# A minibinder for a bacterial DUF5615 protein

Let's begin with a tryptophan, the only aromatic residue at the site we'll be looking at. It sits on a strand of our target, a bacterial DUF5615 domain-containing protein, with several acidic side chains nearby.

Here is the target: MRFLVDAQLPPALARWLDVQGHEAKHVVDLDMAAASDASIWSRASEERAVIVTKDEDFAVWRTAVDGPVPVIVWLRFGNTRRSELLRRFEVLLPQIMSAMDAGETLIEIE

And here is the starting minibinder, 81 residues long: QYRMKELEKLYSKLEEIVKELKAKGIKAKLRILKGAVIQLLIAANGIYVSVLARLKSSLEEEVKRVKREIERKVKSLIAKQ

The two are predicted to dock like this:
Amino acid sequence: MRFLVDAQLPPALARWLDVQGHEAKHVVDLDMAAASDASIWSRASEERAVIVTKDEDFAVWRTAVDGPVPVIVWLRFGNTRRSELLRRFEVLLPQIMSAMDAGETLIEIE
Amino acid sequence: QYRMKELEKLYSKLEEIVKELKAKGIKAKLRILKGAVIQLLIAANGIYVSVLARLKSSLEEEVKRVKREIERKVKSLIAKQ
Repeated sequence: MRFLVDAQLPPALARWLDVQGHEAKHVVDLDMAAASDASIWSRASEERAVIVTKDEDFAVWRTAVDGPVPVIVWLRFGNTRRSELLRRFEVLLPQIMSAMDAGETLIEIE
Repeated sequence: QYRMKELEKLYSKLEEIVKELKAKGIKAKLRILKGAVIQLLIAANGIYVSVLARLKSSLEEEVKRVKREIERKVKSLIAKQ
């Protein structure tokens, strides 16, 4: 799987996904740390990457687009230590993958 | 305002869908997002999946679309258990 991890999430999440055998990049790795949501969306669409984000805007934008949209994994964690965020994501990644395989394009964890 | 009343009607219709899901033992809820978008979430296997609704066409057509998408998701995700 390809993942694009948004600026609000730690780069360690992208590194962890790489260790799991996925192709994951944080927006910092792409010099996109200050990029608009539109630029991130465009990049993910081109690369067929899953967007991993805390930002509600990506969910809302789905309603305004005709045609295929990137898969969004939306983390609704509050302020959470990096280690706890990684642990929660690790626990739920199999279910996230299963939902994507079933054709889901907006997946939320809290 | 008249738009707010139409949004409230949409929300009420979607609540009927949520009640039907709950009666089947499916955890579901509504959430209002930016731009007057209503999210219908269903929980499956520790995650939420969603159908998003807004007033960009007729109220009745949007409700029918949401029902169809929810039924498909429930059938697909729950049947895998």

Every structure and binding outcome here came from computation, and none from experiment.

That tryptophan is the target's W74, and at the start the binder's L33, on its first strand, lay against it. The binder's third strand paired with the target's backbone at E108, and its second helix reached the target's E104. A script chose the replacements, and each mutant was made from the running best and compared with it.

## The tryptophan and the strand beside it

We start with R31W, L33E and K80E, which made predicted binding much weaker. On the binder's first strand, R31 had formed salt bridges with target E108 and E110, and L33 had rested on target E56, V60 and W74. The pose shifted: W31 took over that patch, E33 hydrogen-bonded to target T63, and binder K34 lost its hold on target E56 and D57. Position 80, on the second helix, hardly touched the target either way.

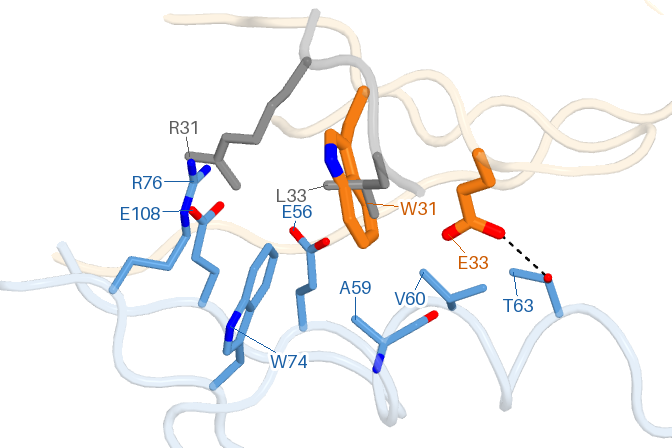
R31W and L33E (old side chains gray, new ones orange) beside target residues in blue, including E56, V60, T63 and W74. Here and below, any dashes link polar atoms that lie close in one sampled model; only those that persist from model to model count as bonds in the text.

With L41S, Y48F and S50G, computed binding went down. On the second strand, S41 gained a hydrogen bond to target E108. On the third, F48 kept the backbone pairing but lacked the hydroxyl to bond with target E110, and G50 made only glancing contact. Binder K56 also lost its bond to the backbone of target T63. We can't assign the drop to one replacement.

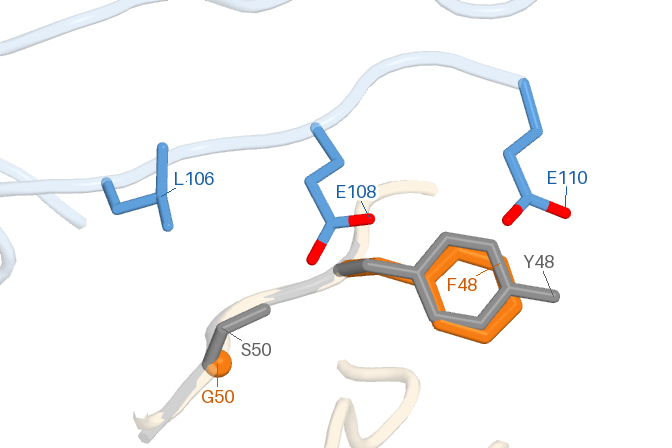
Y48F and S50G with target L106, E108 and E110.

Next came L33R, G46F and I47S, and predicted affinity was far lower, with no reliable pose. L33 had covered target W74, I47 had lain against target Q95, I107 and I109, and G46 was in a loop near target L92. Making two hydrophobic contacts polar could have been costly, as could crowding the loop.

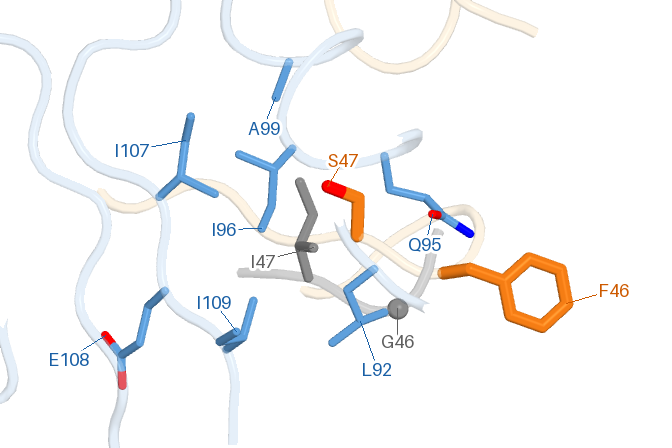
I47S and G46F, overlaid on the earlier pose, near target L92, Q95, I107 and I109.

The modelled interaction also got much weaker with Q39N, Y48F and V49I. Binder Q39 had hydrogen-bonded to target E108, Y48 to E108 and E110, and V49 had touched target E104. These were conservative changes, yet no dependable complex emerged, and the old contacts don't tell us why.

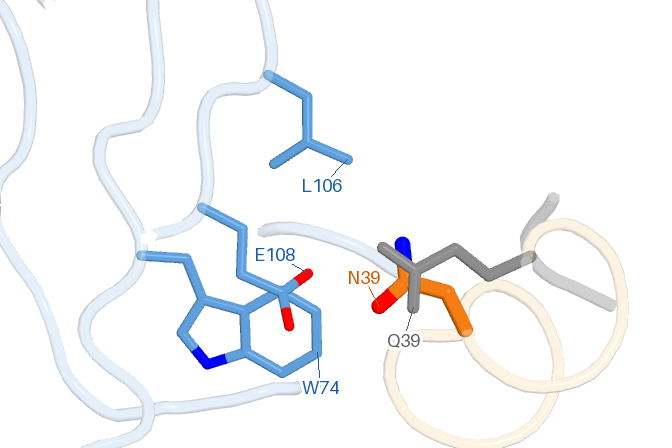
Q39N, overlaid on the earlier pose, with target W74, L106 and E108.

## Around the target's E104 and E108

K73V, on its own, lowered predicted affinity. The lysine, on the binder's second helix, had formed a salt bridge with target E104, which the short, uncharged valine scarcely reached. Binder R72 picked up that bridge and S50 paired with the backbone of target L106, but in this design those gains apparently fell short.

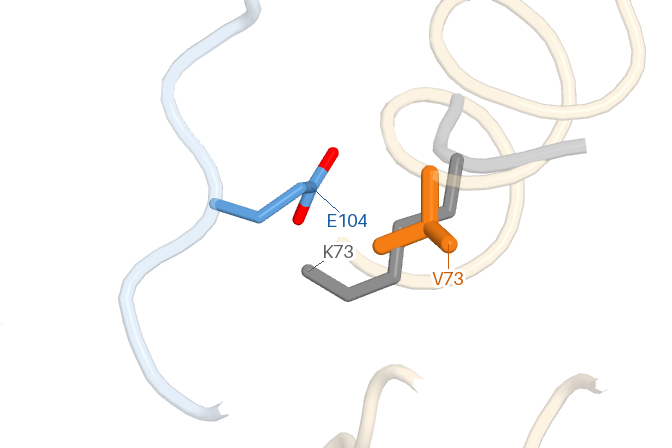
K73V beside target E104.

For Q39H, Y48Q and K73Y, computed binding fell steeply. The original side chains had engaged target E108, E110 and E104, respectively. Disturbing those acidic contacts together may have been too much, but with no trustworthy pose we have no new contacts to inspect.

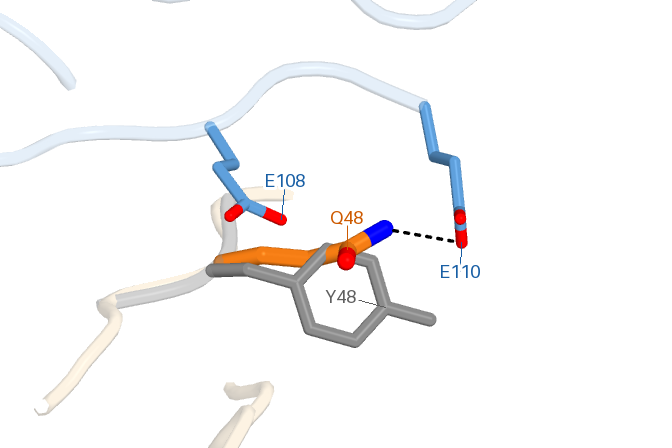
Y48Q with target E108 and E110.

Then came Q39N, A44R and S50G, and the modelled interaction got stronger. The shorter N39 kept the hydrogen bond to target E108 and added one to target R76. Binder A44, on the second strand, had made no steady contact, whereas the long arginine hydrogen-bonded to target S98 and lay against A99. G50 paired with the backbone of target L106, perhaps because losing the side chain let the strands approach. All three replacements were carried forward in the new running best.

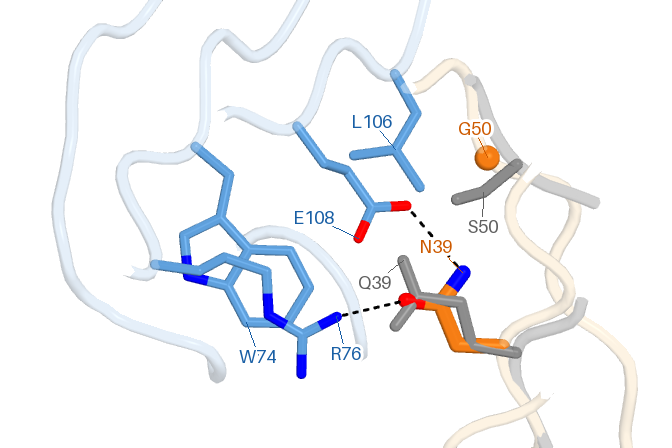
Q39N and S50G among target W74, R76, L106 and E108.

## Charged and polar contacts around the strands

What about reversing a charge with R31E? Predicted binding was weaker. Binder R31 had sat near the like-charged target R76 while bridging to target E110. The glutamate bridged to R76 instead, but lost E110 and faced target E108, and binder N39 lost its bond to R76. I would infer that the two acids mattered more here than the one arginine.

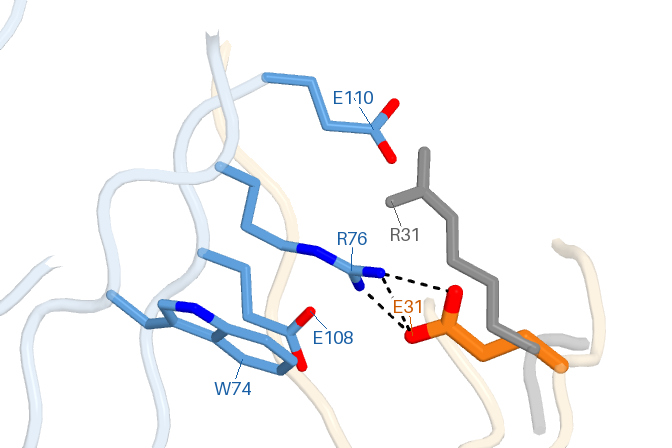
R31E with target W74, R76, E108 and E110.

V49R, R54T and S76V sent computed binding sharply down, leaving no credible pose. Binder V49 had touched target E104, R54 had reached from a loop to hydrogen-bond with target T63, and S76 had only brushed target A102. A bulky charge on the pairing strand or a shortened loop side chain might have been responsible.

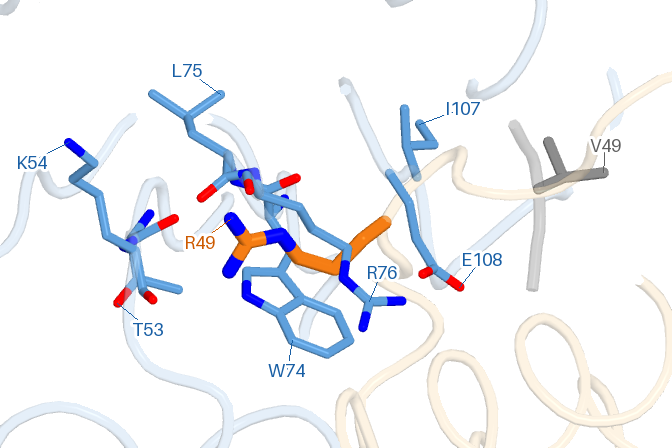
V49R, overlaid on the earlier pose, with target residues including W74, R76, I107 and E108.

With R44Q alone, predicted affinity was lower. The arginine had bonded to both the side chain and backbone of target S98 and rested on A99; glutamine merely grazed target A99 and E104. Binder K80 gained a bond to S98, but the result suggests that arginine's reach and hydrogen-bond donors were useful here.

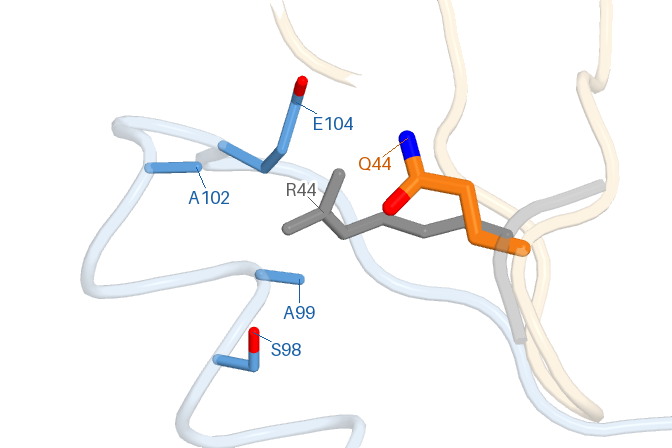
R44Q near target S98, A99, A102 and E104.

Y48F by itself left the modelled interaction about the same. Both rings lay against target E108 and E110, and both residues kept the backbone pairing with E108. The tyrosine no longer hydrogen-bonded to E110 in this running best, so its hydroxyl presumably had little to offer. The tyrosine stayed.

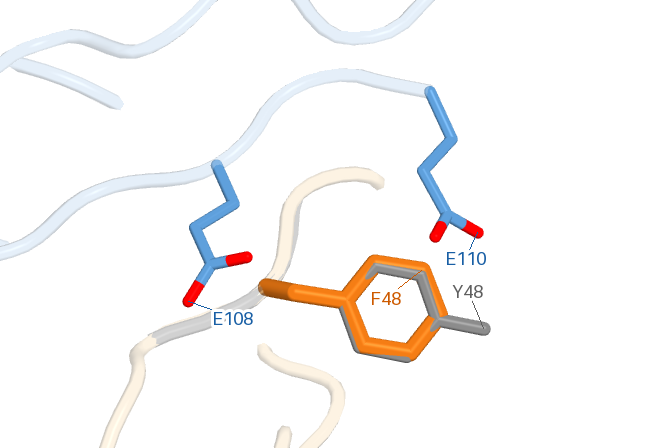
Y48F against target E108 and E110.

## The faces of the target's helices

Now take L33K, I47V and K73Y: predicted binding was far weaker, and no pose could be trusted. Binder L33 had covered target V60 and W74, I47 had nestled against target L92, Q95 and I96, and K73 had bridged to target E104. A charge on the tryptophan patch is one plausible cause, though the other replacements may have contributed.

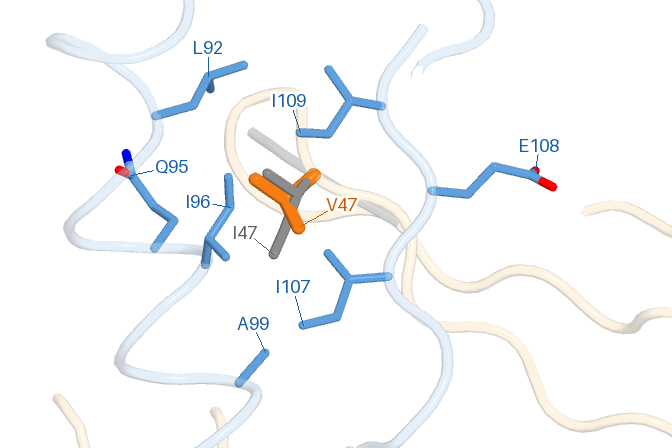
I47V with target residues including L92, Q95, I96 and I107.

K34M, V37I and N45T brought a large fall in predicted affinity, again without a convincing pose. Binder K34 had held target E56 and D57, V37 had touched target T63, and N45, in a loop, had barely met target Q95. Methionine cannot make lysine's salt bridge to D57, which may be part of the explanation.

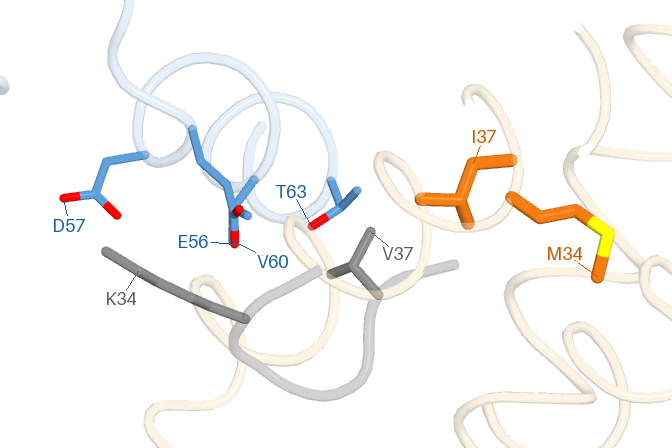
K34M and V37I, overlaid on the earlier pose, with target E56, D57, V60 and T63.

Under R31E, L33V and L52Q, the modelled interaction weakened greatly. E31 bridged to target R76 but faced both E108 and E110, while V33 kept the leucine's partners. Binder L52, on the third strand, had lain against target A59, R62, T63 and L106; glutamine stayed near them and hydrogen-bonded to R62 and the A59 backbone. Binder K34 and G50, however, lost their backbone bonds to the target. New polar contacts apparently could not offset the losses.

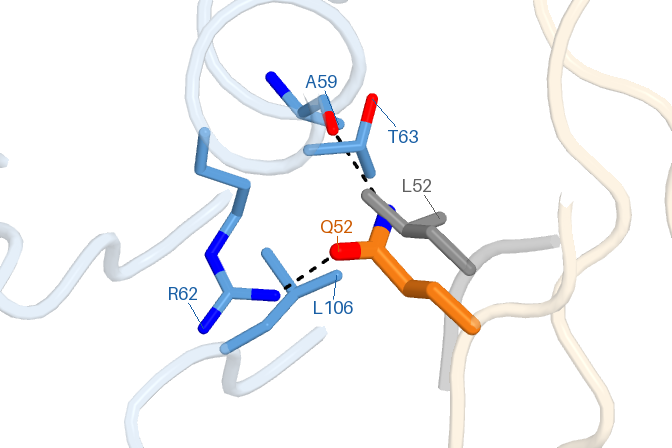
L52Q among target A59, R62, T63 and L106.

## The binder's second helix and third strand

K73V was then tried on the design carrying N39, R44 and G50, and computed binding went up. As before, valine gave up the salt bridge to target E104 and binder R72 took it over. Binder R44 also settled against target S98 and I47 against target I107, while N39 lost its bond to target R76. The contacts don't fully explain why the same replacement had opposite outcomes, but the surrounding design evidently mattered. This mutant became the running best.

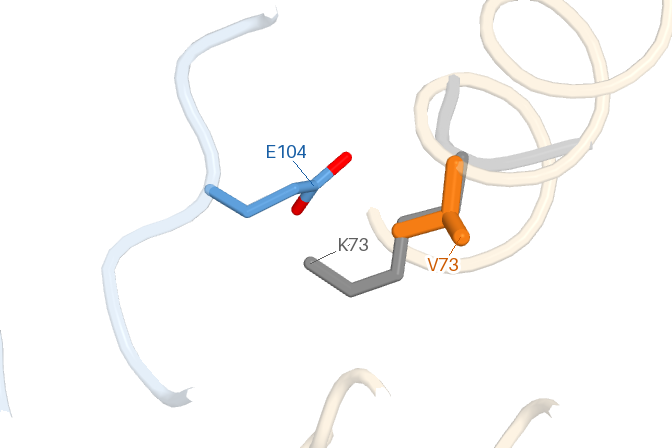
K73V next to target E104.

On that background, Y48F left predicted affinity essentially unchanged. Phenylalanine again matched tyrosine's backbone pairing with target E108 and its contact with E108 and E110, and it was not carried forward.

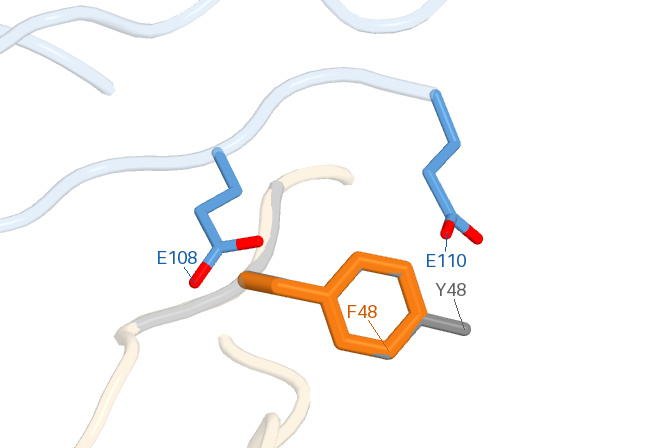
Y48F alongside target E108 and E110.

## What this target wants

The best design overall carried Q39N, A44R, S50G and K73V. Its modelled interface was confident, and its predicted binding was stronger than the starting design's.

Here is its sequence: QYRMKELEKLYSKLEEIVKELKAKGIKAKLRILKGAVINLLIARNGIYVGVLARLKSSLEEEVKRVKREIERVVKSLIAKQ

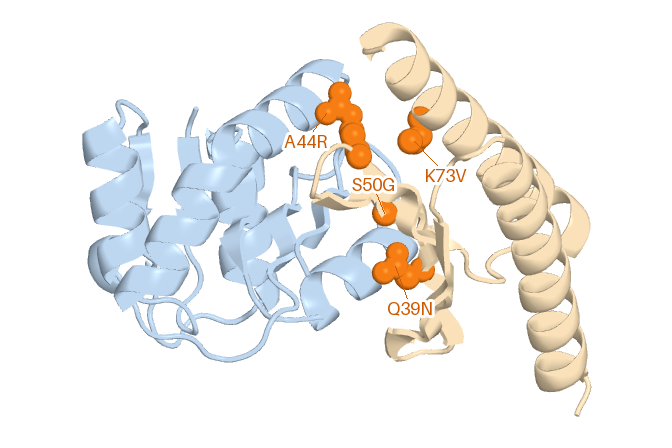
The final complex, with the target pale blue, the binder pale orange and the side chains that differ from the start as orange spheres.

So what do the predictions favor? They favor a binder strand paired with the target's backbone, through position 48 to E108 and position 50 to L106. Tyrosine or phenylalanine served at 48, while glycine at 50 and asparagine at 39 were only tested in combinations.

Around that strand, they favor hydrophobic side chains: binder L33 on target V60 and W74, I47 on target I96 and I107, and L52 on target A59 and L106. Every mutant placing a polar or charged residue at those positions fared much worse, although each carried other replacements too.

At the edges, they favor long, basic side chains: binder K29 and R31 for target E110, K34 for D57, R44 for S98, and R54 and K56 for T63. Target E104 had a basic partner in either K73 or R72, and valine at 73 helped only in the design carrying N39, R44 and G50. The clearest things to avoid, on these predictions, are glutamate at binder position 31 and trading the arginine at 44 for the shorter glutamine.